A binder at this site has to cover hydrophobic patches on strands and helices while accommodating the arginines and acidic side chains around them. Burying nonpolar surface is generally favorable, but taking water away from a charge is costly unless a partner replaces it. The target is a DUF2694 domain-containing protein from Mycobacteriaceae, and the binder is a nanobody with three binding loops, CDR1 to CDR3.

Target sequence: MTSNDNLPLSEQAFLARTPDDAVLVRNAVKGHILGVQLEPKAMLDTMYELSQRIVACADVAYLQGQVALREQMEDAKLDPVCYADFPTQRDLAAARDRLRNL

Starting nanobody: QVQLVESGGGMVQPGGSLRLSCAASGFNIRRYEISWVRRAPGKGPEWVSYIEAFDPSTDYADSVKGRFTISRDNAKNTLYLQMNSLKPEDTALYYCARDALDLRPRNYDIWGQGTQVTVSS

The predicted pose of the binder on its target:
Amino acid sequence: MTSNDNLPLSEQAFLARTPDDAVLVRNAVKGHILGVQLEPKAMLDTMYELSQRIVACADVAYLQGQVALREQMEDAKLDPVCYADFPTQRDLAAARDRLRNL
Amino acid sequence: QVQLVESGGGMVQPGGSLRLSCAASGFNIRRYEISWVRRAPGKGPEWVSYIEAFDPSTDYADSVKGRFTISRDNAKNTLYLQMNSLKPEDTALYYCARDALDLRPRNYDIWGQGTQVTVSS
Repeated sequence: MTSNDNLPLSEQAFLARTPDDAVLVRNAVKGHILGVQLEPKAMLDTMYELSQRIVACADVAYLQGQVALREQMEDAKLDPVCYADFPTQRDLAAARDRLRNL
Repeated sequence: QVQLVESGGGMVQPGGSLRLSCAASGFNIRRYEISWVRRAPGKGPEWVSYIEAFDPSTDYADSVKGRFTISRDNAKNTLYLQMNSLKPEDTALYYCARDALDLRPRNYDIWGQGTQVTVSS
């Protein structure tokens, strides 16, 4: 019973990483963190710098899931009021820019 | 059924260009980080380029920067690799690969069959 089918969005993970691959964060679509991986070079940061990079990665991973939900509702032709408050691709792009500048 | 199928390989002379395609089915290519990986004769796999999920952000191996361009057409669910200024060293079997989205860097769960690129005089 092995399946190669796509996971439903509710079961998909969303990953973000720093440009140097030092910090990786994996989120569920509902927003909770599924895991964090720190590569050895991440330990060269101060604790403050590291915390900022982890939070920035988590923000990006979270926004990917929210944008995916928004797009799913748009593709299903739901009334725009159903997703008007969801983050947009612009919000995701801004979070990625912040991550890249840390 | 989740599948990646590469095409566009062939034989070219040094300095030539090729565009590889990677058609995805069974999943939304926009939602995944997808890479090009190549395997030269007698060598292990070498990462070439990737494109981020949702965003057009890209990165390249130093050996191909400035010559190769990765892109994605979400409407066609297809990934591309434009290869310019090809060198004999670029001769390899080229694969597209989907990131597993786990916490291991560049760990792939779906691979295509590959398309052969041969650069020779």

Every structure and effect on binding here is computed, not measured. Numbering is sequential along each chain and follows no antibody scheme. Each design edits the best nanobody so far, the parent sequence, and is compared with it.

## Design 1: position 103

What does valine in place of Leu103 do?

The design ranks far worse. In CDR3, Leu103 lies against target strand residues Leu24 to Arg26 and Gly35 to Gln37. Valine yields no reliable binding arrangement, perhaps because it is too short to fill that patch.

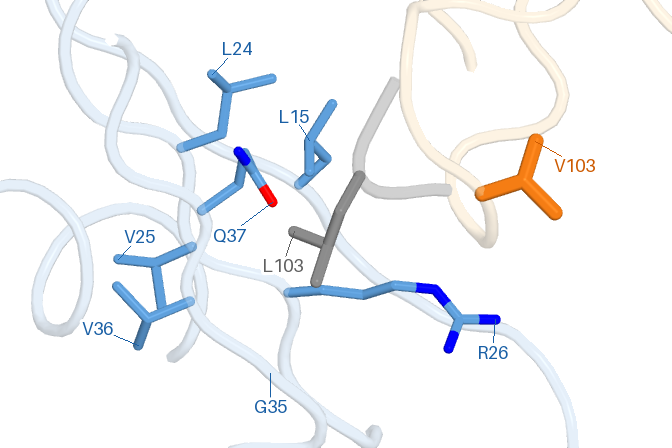
Valine (orange) in place of Leu103 (gray), overlaid on the parent pose, with target residues including Leu24 and Val36 in blue. Dashes in these pictures mark polar contacts in a single prediction; the description keeps to bonds found in a majority of the models.

## Design 2: position 26

How does methionine fare in place of Gly26?

It ranks about the same, so the parent sequence stays. This CDR1 glycine's backbone hydrogen bond to target Asn6 gives way to glancing contacts with target Ser3, Asn4 and Asn6, suggesting that methionine finds little to bury itself against.

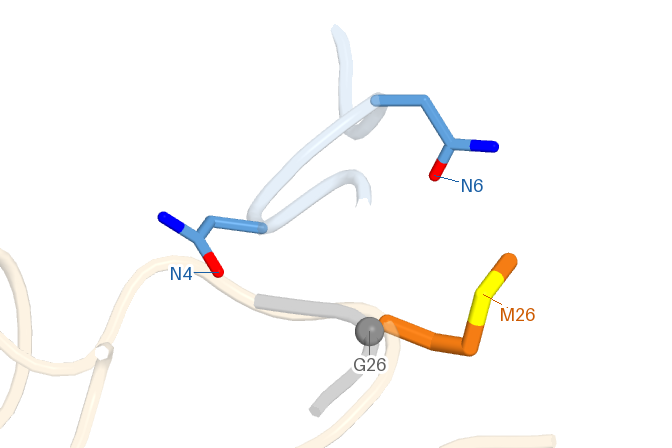
Methionine in place of Gly26, near target Asn4 and Asn6.

## Design 3: position 52

What about isoleucine in place of Glu52?

This edit is expected to hurt greatly. Glu52 in CDR2 forms salt bridges with target Arg96 and Arg100. Isoleucine cannot pair with either charge, which may explain why the modelled complex becomes uncertain.

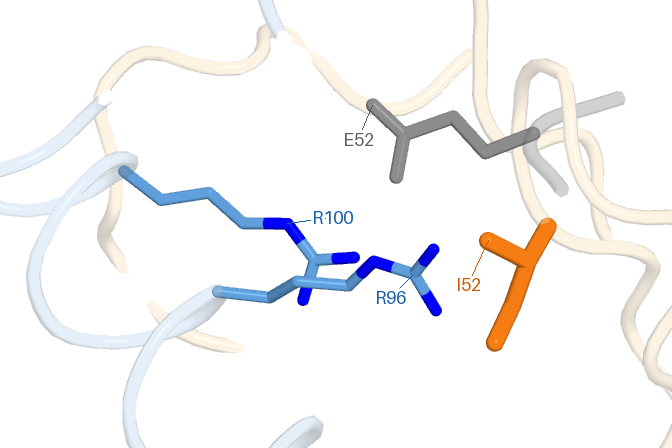
Isoleucine in place of Glu52, with target Arg96 and Arg100.

## Design 4: position 53

What follows from glycine in place of Ala53?

It ranks far worse. The backbone of Ala53 hydrogen-bonds to target Arg96, whereas the glycine design has no dependable placement. Glycine keeps those backbone groups, so added flexibility in CDR2 is a plausible cause.

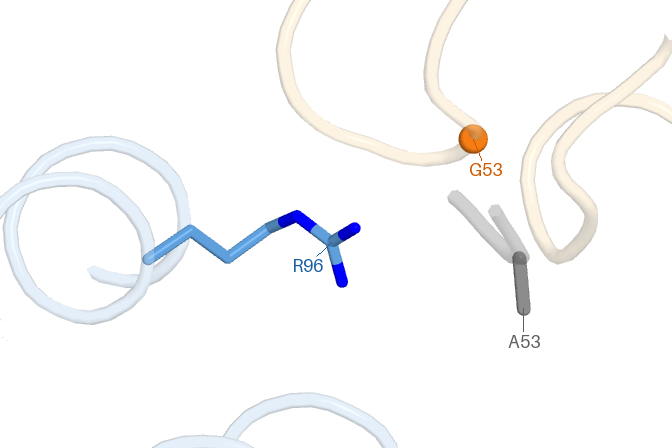
Glycine in place of Ala53, beside target Arg96.

## Design 5: positions 32, 33 and 99

What happens with glutamine in place of Tyr32, arginine in place of Glu33 and glutamate in place of Asp99?

The design ranks far better and becomes the parent sequence. In CDR1, position 32 trades a faint contact with target Gln12 for one with Asp5. Position 33 gives up its salt bridge to target Arg17 and rests against it despite their like charges, while Glu99 in CDR3 preserves the other bridge to that arginine.

Elsewhere, binder Arg98 gains a salt bridge to target Asp5, and binder Pro105 meets target Glu39, although the bonds to target Asn6 and Arg100 disappear. A better-seated CDR3 may account for the gain, but no single edit can take the credit.

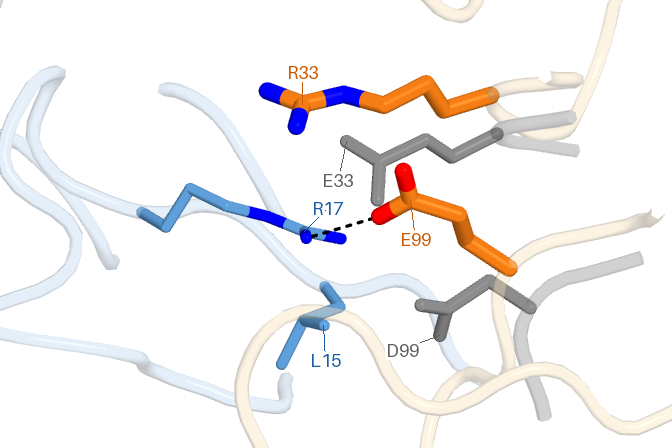
Arginine in place of Glu33 and glutamate in place of Asp99, with target Leu15 and Arg17.

## Design 6: position 103

How does isoleucine do in place of Leu103?

It ranks far worse. Leucine's fit against the target strands gives way to an unresolved interface. The two side chains are isomers, so branching next to the backbone, as in valine, may matter more than size.

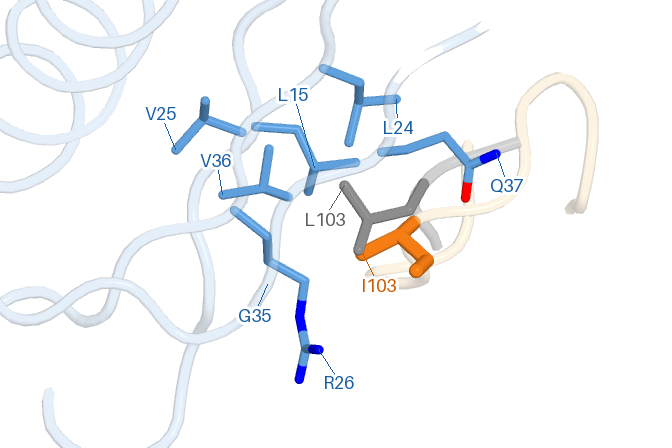
Isoleucine in place of Leu103, by target Leu24, Arg26 and Gln37.

## Design 7: positions 30, 33 and 101

What comes of tyrosine in place of Arg30, glutamate in place of Arg33 and glutamine in place of Leu101?

Together they are expected to hurt badly. In the parent sequence, Arg30 bonds to target Glu71 and Gln89, Arg33 touches target Arg17, and the Leu101 backbone bonds to target Arg26. No trustworthy complex emerges afterward. Losing the salt bridge to Glu71 is one possible cause.

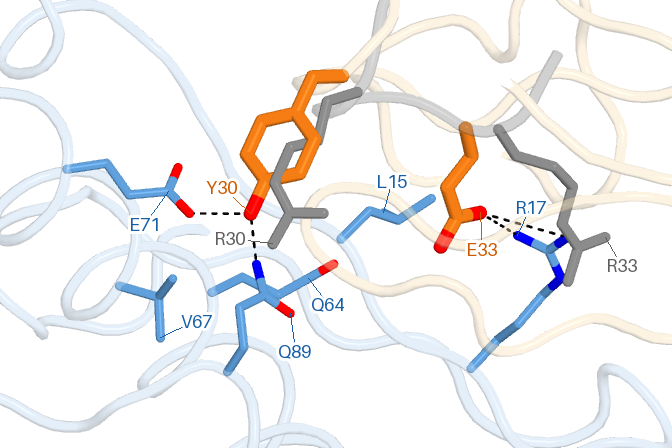
Tyrosine in place of Arg30 and glutamate in place of Arg33, with target Arg17, Glu71 and Gln89.

## Design 8: positions 31, 54 and 104

What about isoleucine in place of Arg31, threonine in place of Phe54 and glutamine in place of Arg104?

The ranking is essentially unchanged, and the edits are not kept. Position 31 retains target Phe14 but loses Ala68, and position 104 still only grazes target Leu24. Thr54 loses the ring's contact with target Phe14, yet keeps target Gln64, Val67, Ala68 and Leu92 and adds a hydrogen bond to the Gln64 backbone. Gains and losses may cancel.

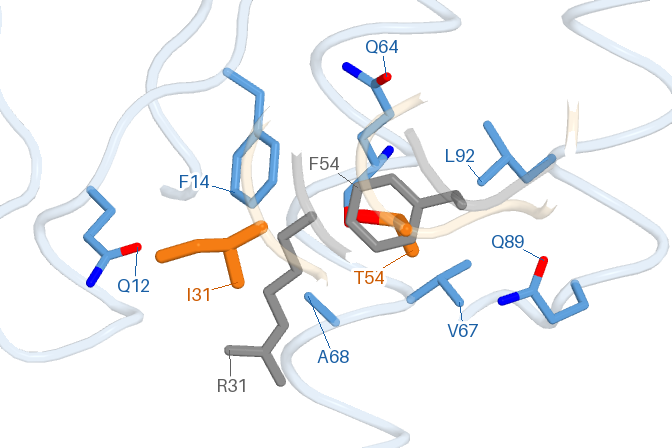
Threonine in place of Phe54 and isoleucine in place of Arg31, with target Phe14, Gln64 and Ala68.

## Design 9: position 103

What does serine in place of Leu103 do?

A large drop in rank follows. Leucine covers the target strands, but the serine design cannot be placed with confidence. A small polar side chain probably buries too little of this surface.

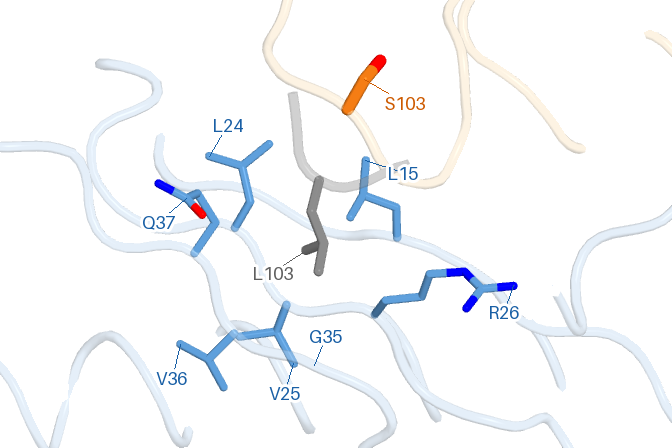
Serine in place of Leu103, overlaid on the parent pose near target Leu24 and Val36.

## Design 10: position 103

And phenylalanine in place of Leu103?

It ranks worse. The ring keeps leucine's partners and adds target Leu15 and Val36, while binder Pro105 loses target Glu39. Its bulk may shift the loop, so touching more residues need not mean a better fit.

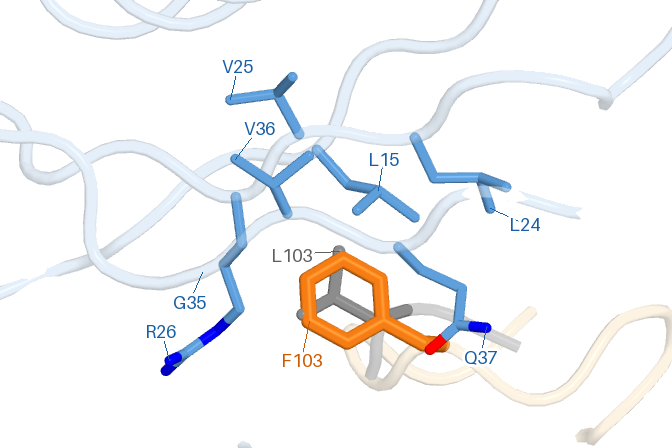
Phenylalanine in place of Leu103, with target Leu15, Leu24 and Val36.

## Design 11: position 98

How does histidine fare in place of Arg98?

The edit is expected to hurt. Arg98 forms a salt bridge with target Asp5, whereas histidine, shorter and mostly neutral, makes no lasting contact. Binder Phe54 also loses target Phe14 and Gln64, so the cost may extend beyond the charge pair.

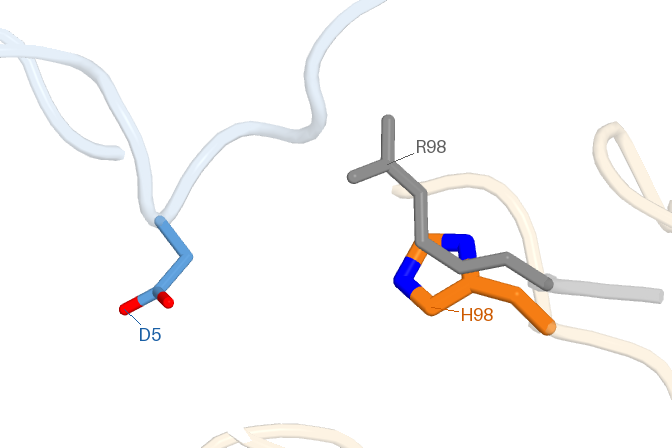
Histidine in place of Arg98, with target Asp5.

## Design 12: positions 31, 101 and 106

What happens with phenylalanine in place of Arg31, aspartate in place of Leu101 and histidine in place of Arg106?

This design ranks far worse. Beforehand, Arg31 touches target Phe14 and Ala68, Leu101 bonds to target Arg26, and Arg106 pairs with target Asp21. Removing that salt bridge may contribute, but the new interface is too uncertain to tell.

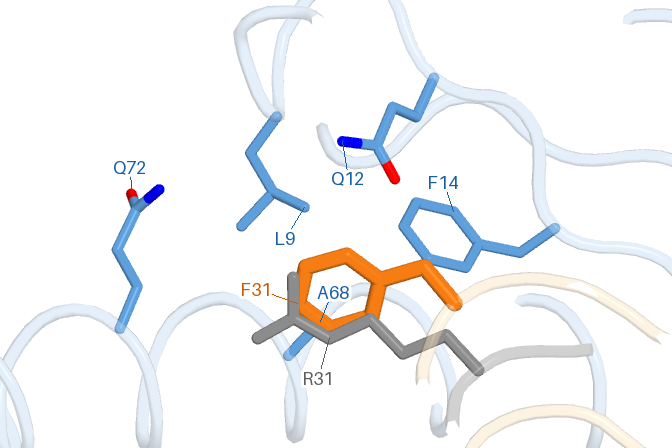
Phenylalanine in place of Arg31, near target Phe14 and Ala68.

## Design 13: positions 27, 54 and 105

What of tryptophan in place of Phe27, serine in place of Phe54 and valine in place of Pro105?

The combination ranks far worse. Phe27 only brushes target Asp5, but Phe54 nestles against the target helices, and Pro105 against target Asp21, Leu24 and Glu39. The edited nanobody finds no convincing position, possibly through lost packing and a looser CDR3.

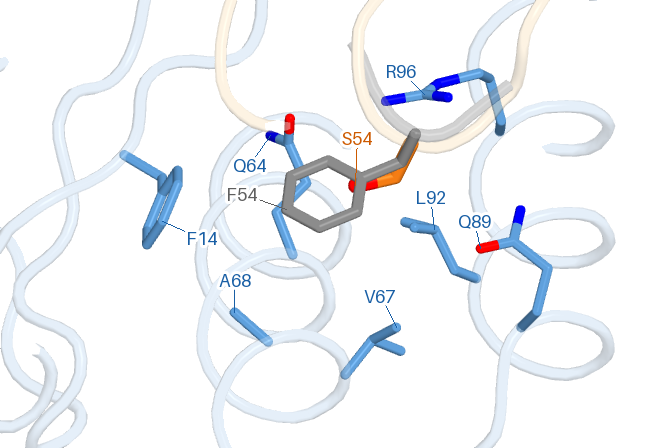
Serine in place of Phe54, overlaid on the parent pose by target Phe14, Val67 and Leu92.

## Design 14: position 26

What does alanine in place of Gly26 change?

The design ranks about level with the parent sequence, which is retained. Glycine now just skims target Asp5, and alanine has no steady partner, consistent with a position at the interface's edge.

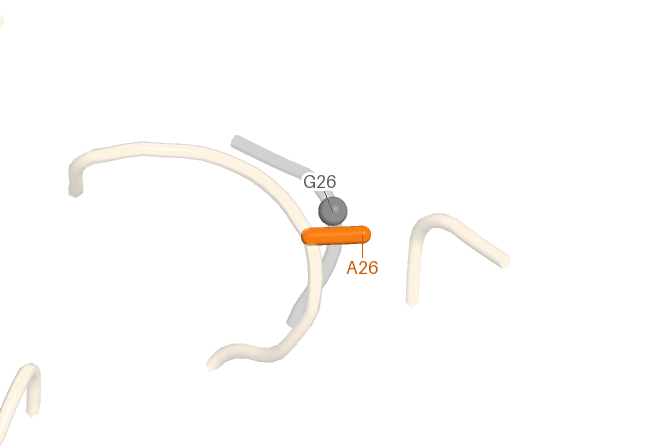
Alanine in place of Gly26, with no target residue near enough to draw.

## Design 15: positions 31, 33 and 57

How do glutamate in place of Arg31, threonine in place of Arg33 and threonine in place of Ser57 fare?

They are expected to make little difference and are not carried forward. Position 31 loosens against target Phe14 and Ala68, position 33 leaves target Arg17, and position 57 settles closer to target Arg100. Binder Glu52 regains its bridge to target Arg100 while binder Leu101 loses its bond to target Arg26, perhaps an even exchange.

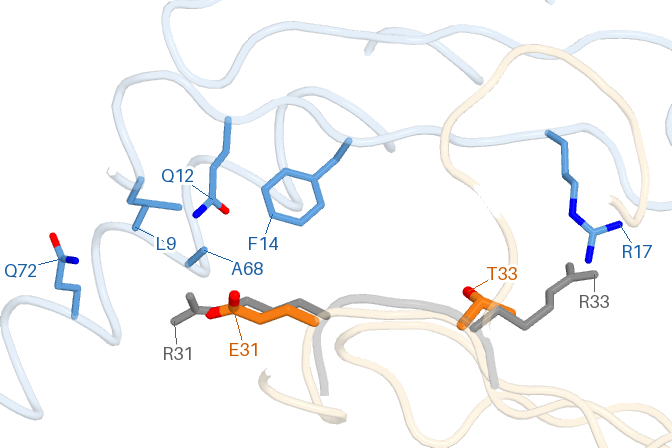
Glutamate in place of Arg31 and threonine in place of Arg33, with target Phe14, Arg17 and Ala68.

## Design 16: positions 53, 101 and 103

What comes of tryptophan in place of Ala53, aspartate in place of Leu101 and isoleucine in place of Leu103?

The result ranks far worse. The original residues supply backbone bonds to target Arg96 and Arg26, plus the strand packing, and no reliable complex is found after the edits. Isoleucine alone is already expected to hurt greatly, so this says little about the other two.

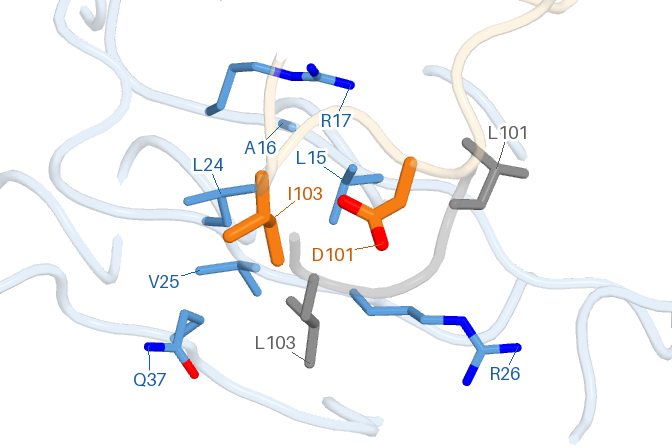
Isoleucine in place of Leu103 and aspartate in place of Leu101, overlaid on the parent pose near target Arg17, Leu24 and Arg26.

## Design 17: position 101

What about tryptophan in place of Leu101?

It is expected to hurt severely. Leu101 bonds to target Arg26 through its backbone, which tryptophan could also do, yet the modelled placement becomes doubtful. The contacts do not explain this, though crowding is possible.

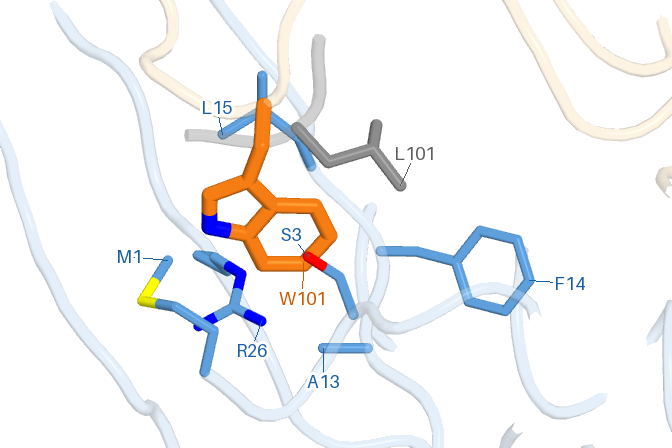
Tryptophan in place of Leu101, overlaid on the parent pose by target Leu15 and Arg26.

## Design 18: position 53

How does proline do in place of Ala53?

It ranks better and joins the parent sequence. The backbone bond to target Arg96 persists. Binder Asp55 adds its own backbone bond to that arginine and touches target Ala93, while binder Phe54 gains target Glu71 but loses its bond to target Gln89. Proline may hold CDR2 in a suitable shape, which would also fit the opposite result with flexible glycine.

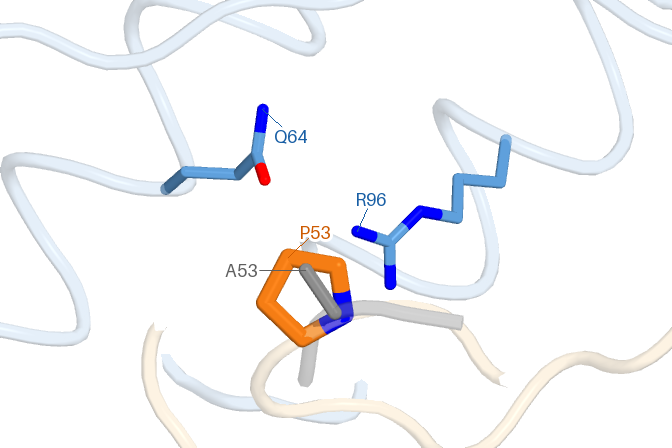
Proline in place of Ala53, with target Gln64 and Arg96.

## Design 19: positions 31, 56 and 99

What happens with phenylalanine in place of Arg31, glycine in place of Pro56 and aspartate in place of Glu99?

The design ranks far worse. Arg31 and Pro56 touch the target only lightly, while Glu99 pairs with target Arg17. The new complex is poorly defined, and a bulky ring, a floppier CDR2 or a shorter acid could each contribute.

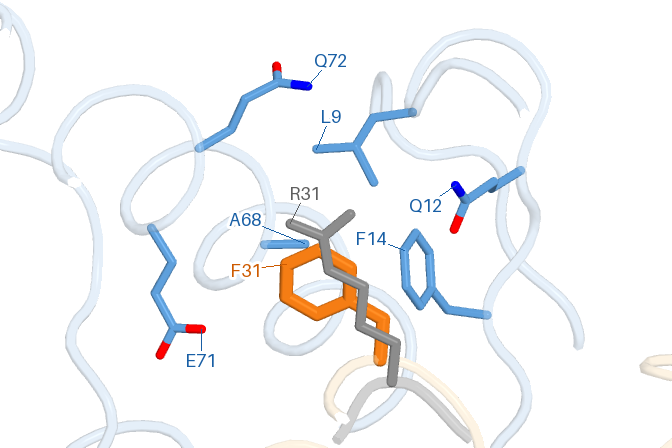
Phenylalanine in place of Arg31, near target Leu9, Phe14 and Ala68.

## What the predictions favor

Design 18 is the overall best and ranks far better than the start, with a confidently predicted interface. It carries Gln32, Arg33, Pro53 and Glu99.

Final nanobody: QVQLVESGGGMVQPGGSLRLSCAASGFNIRRQRISWVRRAPGKGPEWVSYIEPFDPSTDYADSVKGRFTISRDNAKNTLYLQMNSLKPEDTALYYCAREALDLRPRNYDIWGQGTQVTVSS

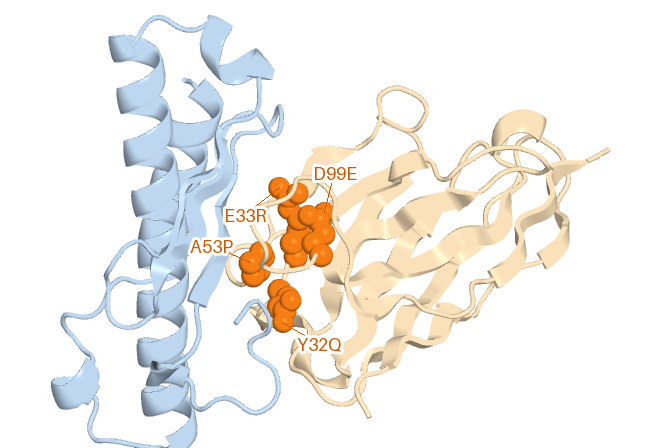
The final complex, with the target pale blue, the binder pale orange and side chains that differ from the start as orange spheres.

Against the target strands, the predictions favor leucine at binder position 103, a hydrophobic side chain of particular size and shape. Around it, they favor complementary charges in CDR3: Arg98 for target Asp5, Glu99 for target Arg17 and Arg106 for target Asp21, though only Arg98 is tested alone.

Against the helices, they favor a rigid Pro53 flanked by the acids Glu52 and Asp55 near target Arg96. Binder Arg30 pairs with target Glu71, and binder Phe54 supplies packing, although threonine is tolerated there in one combination. Binder position 26 appears permissive, and positions 31 and 33 accept some combined edits.

The edits to avoid are those that shrink, enlarge or rebranch the side chain at 103, remove the charge at 52 or 98, loosen the backbone at 53, or put a large ring at 101.